Target, TxnU1 from Streptomyces: MPPAAAKESPPRGLPSPVGTWTARVRRPGGDSAGSFCFTAYGHALLTVGGVGAGRWSSLGPGDFLFRITEPLLDDRGACVGWVDIEQLASQRGGSFTSRGTSRVYDADGRLTRAVPVEIHATRVGS

Starting antibody Fv: VH: QVQLQESGPGLVKPSQTLSLTCSFSGFSISSRIQIVGWIRQPSGKGLEWLAHIGYDDDKNYNPSLKSRLTISKDTSKNQVSLKITSVTAADTAVYFCAHQNLVSPDKNYWGQGTLVTVSS VL: DIQMTQSTSSLSASVGDRVTITCRASQSIEKSLNWYQQKPGKAVKLLIYYASNLVSGVPSRFSGSGSGTDYTLTISSLQQEDFATYFCQQDFSLPYTFGQGTKLEIK

Predicted structure:
């Protein structure tokens, strides 16, 4: 099967989130490092500070939404729950900031916690 | 079965450093869902969260105690330690350690607490 | 910091009574609210998390409700073992903060 069509490039002079980002992630459990990748095919990937996948979409010039599901594993690698990450982001040049809520579910799908998350990211190689 | 036990000096003189140790069993700090923290309660007063530590050395402190706190862990011994520098009478309290499972709070447990008195 | 207020510090009740304990946050905490029970000489015990989720093994006479800034703990038919001090606590943002407690006393 052919791959899905890539999203159109933004008009010249408008930012695109496509690429790899290093991030500082602020949440009630503390600050941590993260890494995100947004593809031209609409994928949103968490690659450092957890492992997860989802989608991103444009909300207008410089603004985008991303949603990522991050599985939570115990020390044996068994899935014991997940986090639904939802973030509204504003990109300015080689940086974005985003805010949203992360929702924690146990393996039975019970919502056990919701926490505010703020992300400050810089494009790799900027 | 999760168990936590605090140990400490009992009596500390003002200006000294208070050192506390939490020894635990029934879990390890080996994944992102496990944190261990410290809470204190002055006599007849409310509870005050002090600090917690996670598996990747992720540490957070109550800003009201600013730089007086240091939390650390020894994963090989299943221990978490808290130091409080420059103690005063205001630091007299029962000190609890507590385990938090960020996914399944049914597994959250507290120790029985240890009294620390700051007295000259 | 998010302040948690329990407006009633002490509450007298009899076995069999329905008891309600209230807790108010200084800002919305989106149901990130826990209830604890404390008895002298005993470890602090979590009863309710995420405003309304009952901890396994806690009697069903305990329930929690609320949203935004206003939360309640209810004991539908008070038992002798329920006389204790009850604290609310937010875990929405650091630092975690507790209400000052409500002591439930025998009438």
């Amino acid at each position: 099967m052919p791959p899905a069509a890539a999203k159109e490039s933004p008009p010249r002079g408008l930012p695109s989130p496509v690429g790899t980002w290093t991030a500082r992630v602020r949440r009630p459990g503390g600050d941590s490092a993260g890494s995100f990748c947004f593809t031209a095919y609409g994928h949103a990937l968490l690659t450092v500070g957890g492992v997860g996948a989802g989608r991103w979409s444009s909300l207008g010039p410089g603004d985008f939404l991303f949603r990522i599901t991050e599985p939570l594993l115990d020390d044996r690698g068994a899935c014991v729950g997940w986090v639904d990450i939802e973030q509204l982001a504003s990109q300015r040049g080689g940086s974005f900031t985003s805010r949203g809520t992360s929702r924690v579910y146990d393996a039975d799908g019970r919502l056990t916690r919701a926490v505010p998350v703020e992300i400050h990211a810089t494009r790799v190689g900027s | 079965q999760v168990q936590l036990q605090e140990s400490g000096p009992g009596l500390v003189k003002p200006s000294q450093t208070l050192s506390l140790t939490c020894s635990f069993s029934g879990f390890s700090i080996s994944s992102r869902i496990q944190i261990v923290g410290w809470i204190r309660q002055p006599s007849g007063k409310g509870l005050e969260w002090l600090a917690h530590i996670g598996y990747d050395d992720d540490k957070n402190y109550n800003p009201s105690l600013k730089s007086r706190l240091t939390i650390s862990k020894d994963t090989s011994k299943n221990q978490v330690s808290l130091k409080i520098t420059s103690v005063t009478a205001a630091d007299t309290a029962v000190y609890f350690c507590a385990h938090q499972n960020l996914v399944s709070p049914d597994k959250n447990y507290w120790g029985q607490g240890t009294l620390v008195t700051v007295s000259s | 910091d998010i302040q948690m207020t329990q407006s009633t510090s002490s509450l007298s009740a009899s076995v069999g009574d329905r008891v309600t304990i209230t807790c108010r946050a200084s800002q919305s905490i989106e149901k990130s609210l826990n209830w604890y029970q404390q008895k002298p000489g005993k470890a602090v015990k979590l009863l309710i998390y995420y405003a309304s989720n009952l901890v396994s093994g806690v009697p069903s006479r305990f329930s929690g409700s609320g949203s935004g800034t206003d939360y309640t703990l209810t004991i539908s038919s008070l038992q002798q073992e329920d006389f204790a001090t009850y604290f609310c606590q937010q875990d929405f943002s650091l630092p975690y903060t507790f209400g000052q407690g409500t002591k439930l006393e025998i009438k």

The site spans target strands carrying L72, V80 and the stretch from T112 to P116, along with loop residues including P28, D74, D75, R110 and L111. Numbering runs sequentially along each chain rather than following an antibody scheme. All structures and outcomes here are computed, with no experiment behind them. Each variant is built on the best design so far, called the reference, and compared with it.

The predicted outcome of light-chain N53R is a large loss of binding. The asparagine rests against target R110 and hydrogen-bonds to the backbone of target L111. With arginine, no reliable binding pose emerges, perhaps because a long, positive side chain is a poor neighbor for target R110. The starting design remains the reference.

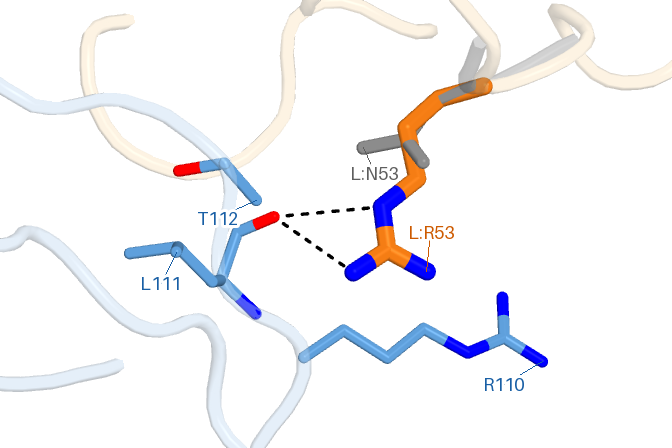
Light-chain N53R beside target R110, L111 and T112, with the old side chain gray, the new one orange and target residues blue. In every panel, a dashed line is a polar contact in that particular model; the discussion ignores those that don't recur across predictions.

When heavy-chain I33F is modeled, the complex is stabilized. Isoleucine only grazes target L72 and V80, whereas phenylalanine settles against both and reaches L73, suggesting that the larger ring fills out this hydrophobic patch. Next door, heavy-chain R32 gains hydrogen bonds to target D75 and the L73 backbone, and no longer sits near the like charge of target R27. Heavy-chain S30 loses its bond to target D75, and heavy-chain S31 its contact with target D74. The change is carried forward.

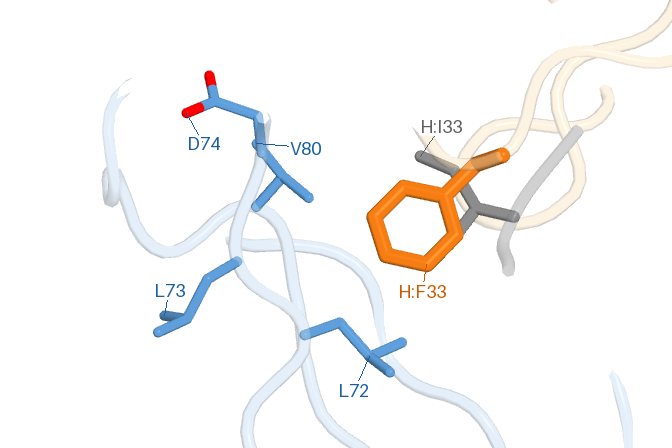
Heavy-chain I33F with target L72, L73, D74 and V80.

For heavy-chain N60Y, the computed verdict is an equivalent binder. Asparagine has no lasting contact, while tyrosine reaches target G29, and light-chain E30 gains a salt bridge to target R103. These additions bring no clear benefit, so the reference stands.

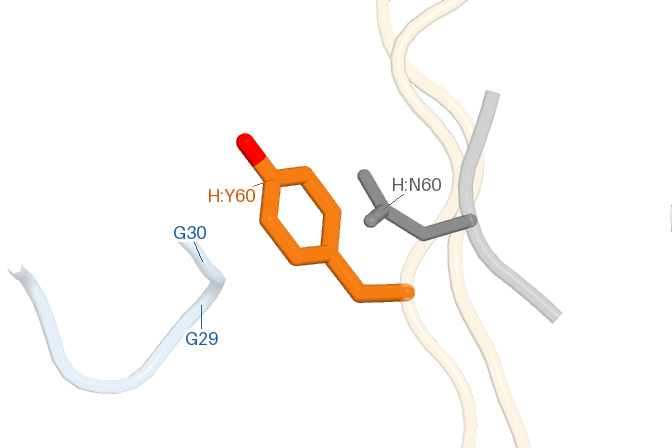
Heavy-chain N60Y near target G29 and G30.

Heavy-chain S31K is predicted to be binding-neutral. Serine brushes target D75, and lysine lies more fully against it. The opposite charges look well matched, but no salt bridge appears, and the change is not kept.

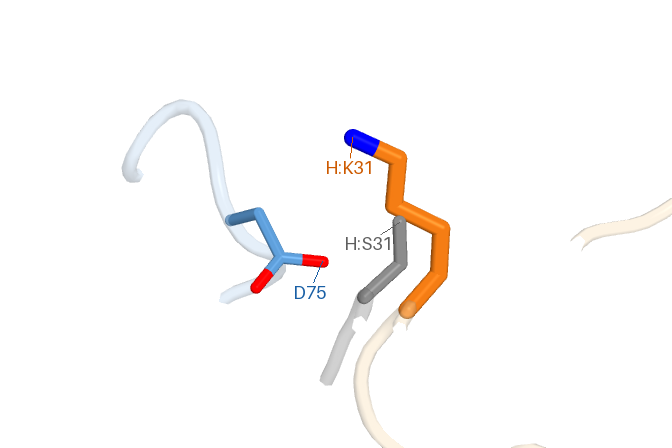
Heavy-chain S31K beside target D75.

The expected outcome of heavy-chain S31T/R32K/N108S is no real change in binding. Threonine skims target D75 as serine does, and heavy-chain position 108 stays out of contact. Lysine preserves arginine's hydrogen bond to the target L73 backbone while trading contacts with target D75 for D74. Elsewhere, contacts form with target G29 and T101, while packing on target L73, V80 and P28 is reduced. The reference is unchanged.

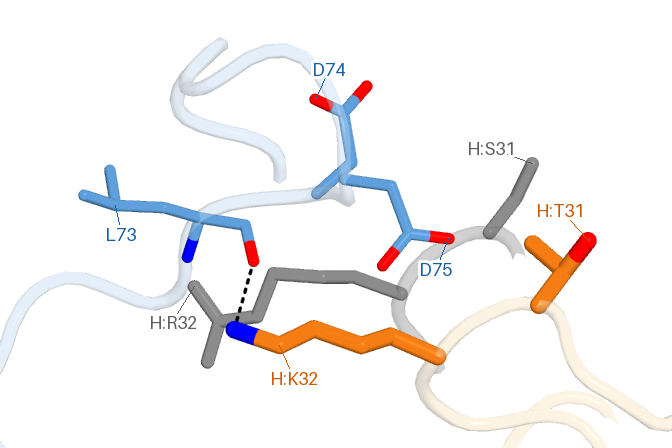
Heavy-chain S31T/R32K with target L73, D74 and D75.

When heavy-chain I35A is modeled, the complex is about as stable as before. Neither side chain has a steady hold on the target. Some contacts shift elsewhere, including heavy-chain V103 leaving target V80, and the variant is set aside.

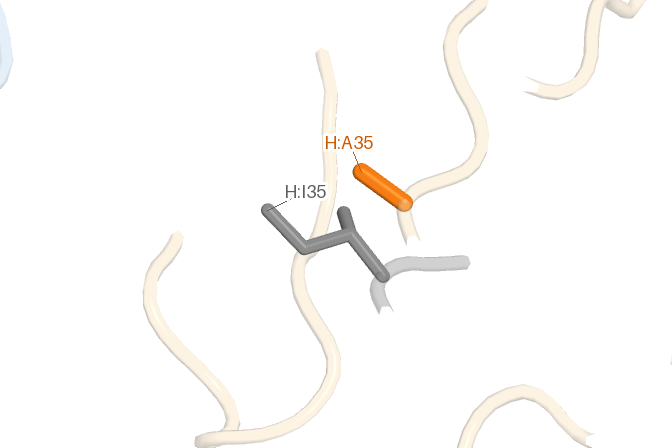
Heavy-chain I35A, with no target residue near enough to draw.

For heavy-chain I35A/G54K/N60S, the computed verdict is an improved binder. None of these positions consistently touches the target before or after, and heavy-chain V103 again leaves target V80, so the contacts do not explain the gain. Heavy-chain I35A is neutral alone, which points to the other changes or the combination. All three enter the reference.

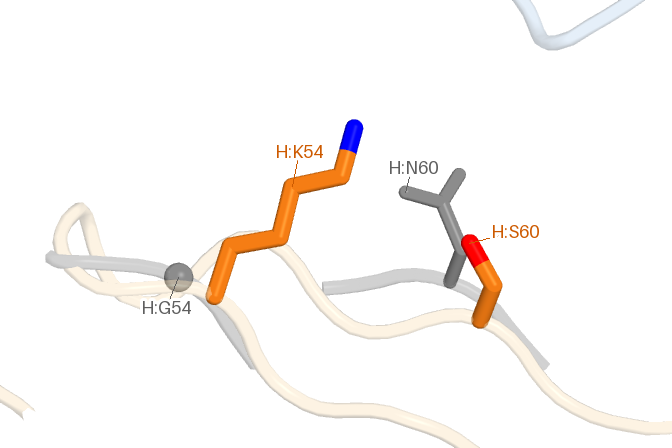
Heavy-chain G54K/N60S, with no target residue near enough to draw.

Heavy-chain R32Y is predicted to hinder binding. Arginine hydrogen-bonds to the target L73 backbone and, through its own backbone, to target D75. Tyrosine lies against target D74 and D75 but makes neither bond. Since the lysine variant keeps the bond to target L73 and is tolerated, a long, flexible, positive donor seems to suit this spot. Arginine stays.

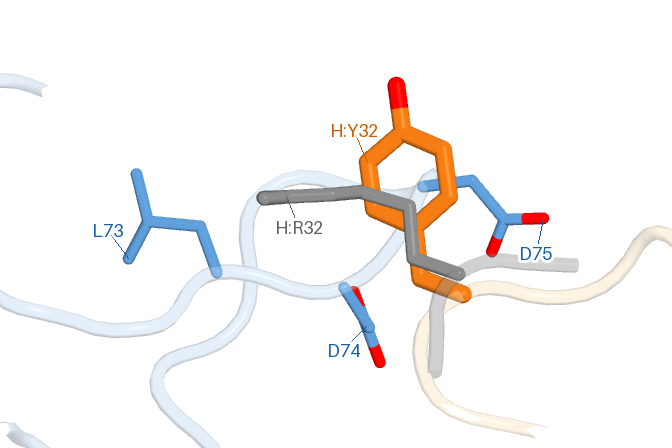
Heavy-chain R32Y with target L73, D74 and D75.

The predicted outcome of heavy-chain S104D with light-chain S32R/Y50G is a large loss of binding. In the reference, light-chain Y50 lies along target L111 to A114, while the heavy-chain and light-chain serines just reach target D106 and A114, respectively. The variant cannot be placed reliably and is dropped. Losing the aromatic ring is a plausible cause, but so is putting aspartate near target D106 or arginine near target R113, and the effects cannot be separated.

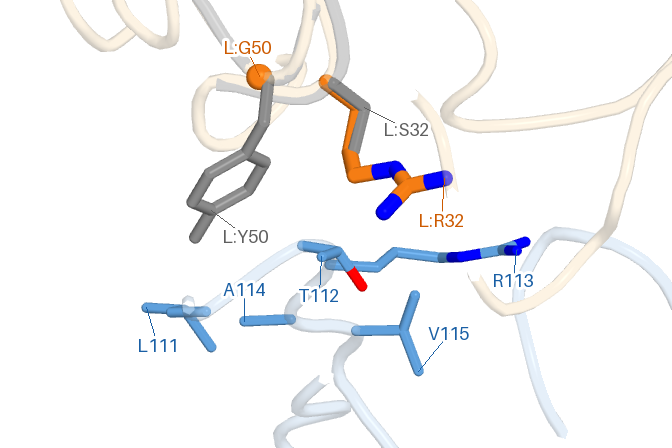
Light-chain S32R/Y50G, laid onto the reference pose, with target L111 to V115.

When light-chain L94R is modeled, the stability of the complex is essentially unaffected. Leucine sits at the fringe of target P28 and G29, and arginine adds a hydrogen bond to that glycine's backbone. A bond at the rim may do little more than replace one to water. The reference stands.

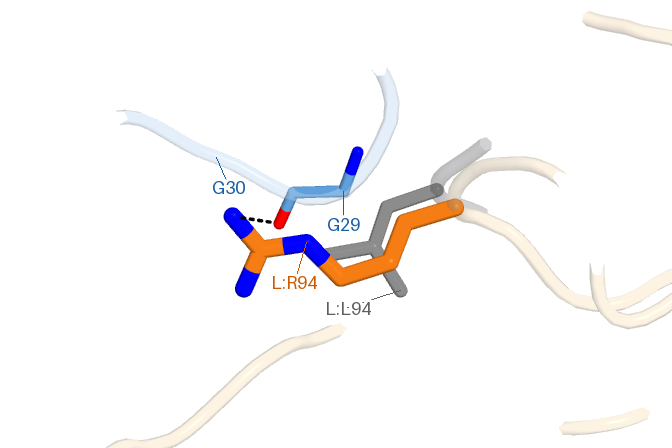
Light-chain L94R near target G29 and G30.

For heavy-chain L102I with light-chain F92D/L94R, the computed verdict is an impaired binder. Light-chain F92 rests on target P28 and P116, whereas aspartate only grazes target R113. Neither the new isoleucine nor the arginine holds a contact, and heavy-chain V103 regains target V80 but loses its backbone bond to target T112. Aromatic rings pair well with prolines, making the missing phenylalanine a likely cause, though it is not tested alone. None of the changes is kept.

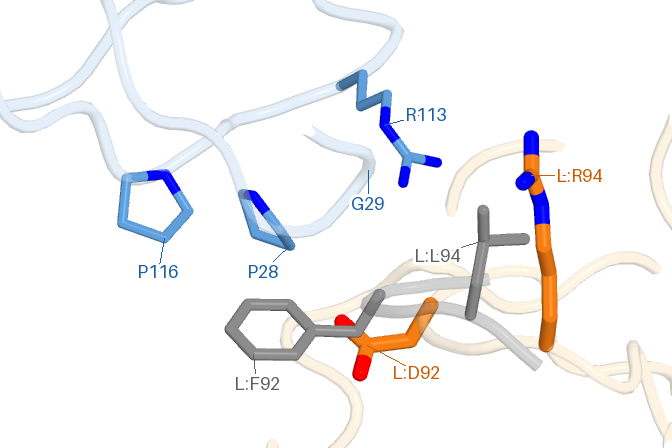
Light-chain F92D/L94R with target P28, G29, R113 and P116.

Heavy-chain F33Y is predicted to hinder binding severely. Tyrosine keeps phenylalanine's contact with target L72 but loses V80. Heavy-chain R32 also gives up its hydrogen bonds to target L73 and D75, forming a salt bridge with target E70 instead. The added hydroxyl probably fits poorly in the hydrophobic patch and unsettles the loop. Phenylalanine stays.

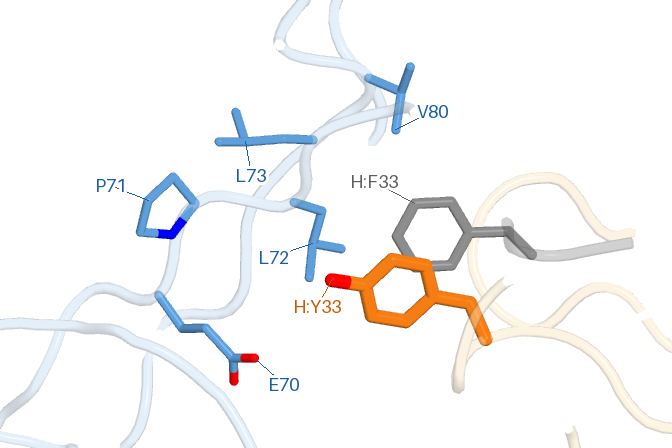
Heavy-chain F33Y with target E70, L72, L73 and V80.

The expected outcome of light-chain E30W is a gain in binding. Glutamate touches only target P116, while tryptophan spreads across target T101, A114, V115 and P116. Light-chain F92 also gains a backbone hydrogen bond to target R113. A broad ring seems to suit this mostly nonpolar surface better than a charge does, and the variant becomes the reference.

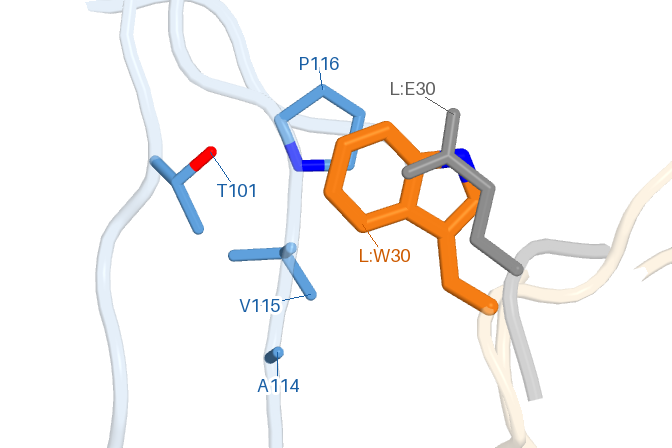
Light-chain E30W with target T101, A114, V115 and P116.

When heavy-chain V103M with light-chain W30L/S93Q is modeled, the complex is strongly destabilized. Methionine keeps target L72 and reaches V80 and V104, but loses valine's contact with target D106 and its backbone bond to target T112. Leucine covers only target P116, and light-chain F92 loses its bond to target R113. Glutamine touches target P28 just as serine does. The smaller footprint and missing backbone bonds may both contribute, and the variant is dropped.

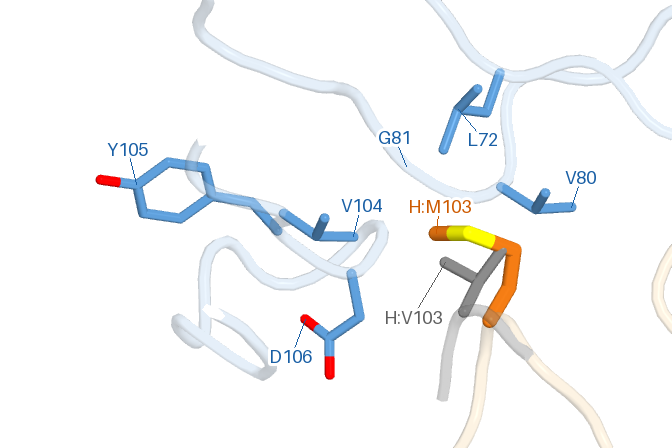
Heavy-chain V103M with target L72, V80, V104 and D106.

The best design overall carries heavy-chain I33F/I35A/G54K/N60S and light-chain E30W. It has a confidently modeled interface and is predicted to bind far better than the start.

Final design: VH: QVQLQESGPGLVKPSQTLSLTCSFSGFSISSRFQAVGWIRQPSGKGLEWLAHIKYDDDKSYNPSLKSRLTISKDTSKNQVSLKITSVTAADTAVYFCAHQNLVSPDKNYWGQGTLVTVSS VL: DIQMTQSTSSLSASVGDRVTITCRASQSIWKSLNWYQQKPGKAVKLLIYYASNLVSGVPSRFSGSGSGTDYTLTISSLQQEDFATYFCQQDFSLPYTFGQGTKLEIK

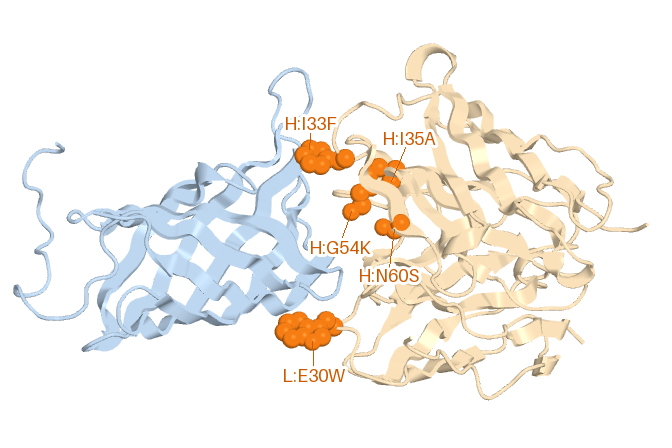
The final complex, with the target pale blue, the binder pale orange and side chains that differ from the start as orange spheres.

Against TxnU1, the predictions favor aromatic cover on two nonpolar patches: phenylalanine at heavy-chain 33 on target L72 and V80, and tryptophan at light-chain 30 over target T101 and A114 to P116. They also favor a long, positive donor at heavy-chain 32 that can reach the target L73 backbone.

The rest of the modeled interface centers on target R110 to P116. Light-chain Y49 and N53 supply hydrogen bonds, light-chain Y50 lays its ring along the strand, light-chain D91 forms a salt bridge with target R113, and light-chain F92 covers target P28 and P116. The compact heavy-chain V103 bonds through its backbone to target T112. Heavy-chain I35A/G54K/N60S is favored as a set, for reasons the contacts leave open.

The predictions argue against tyrosine at heavy-chain 32 or 33 and arginine at light-chain 53. Less certainly, because the changes come in groups, they disfavor removing the rings at light-chain 30, 50 or 92, or lengthening heavy-chain V103. Extra contacts around target G29 offer little.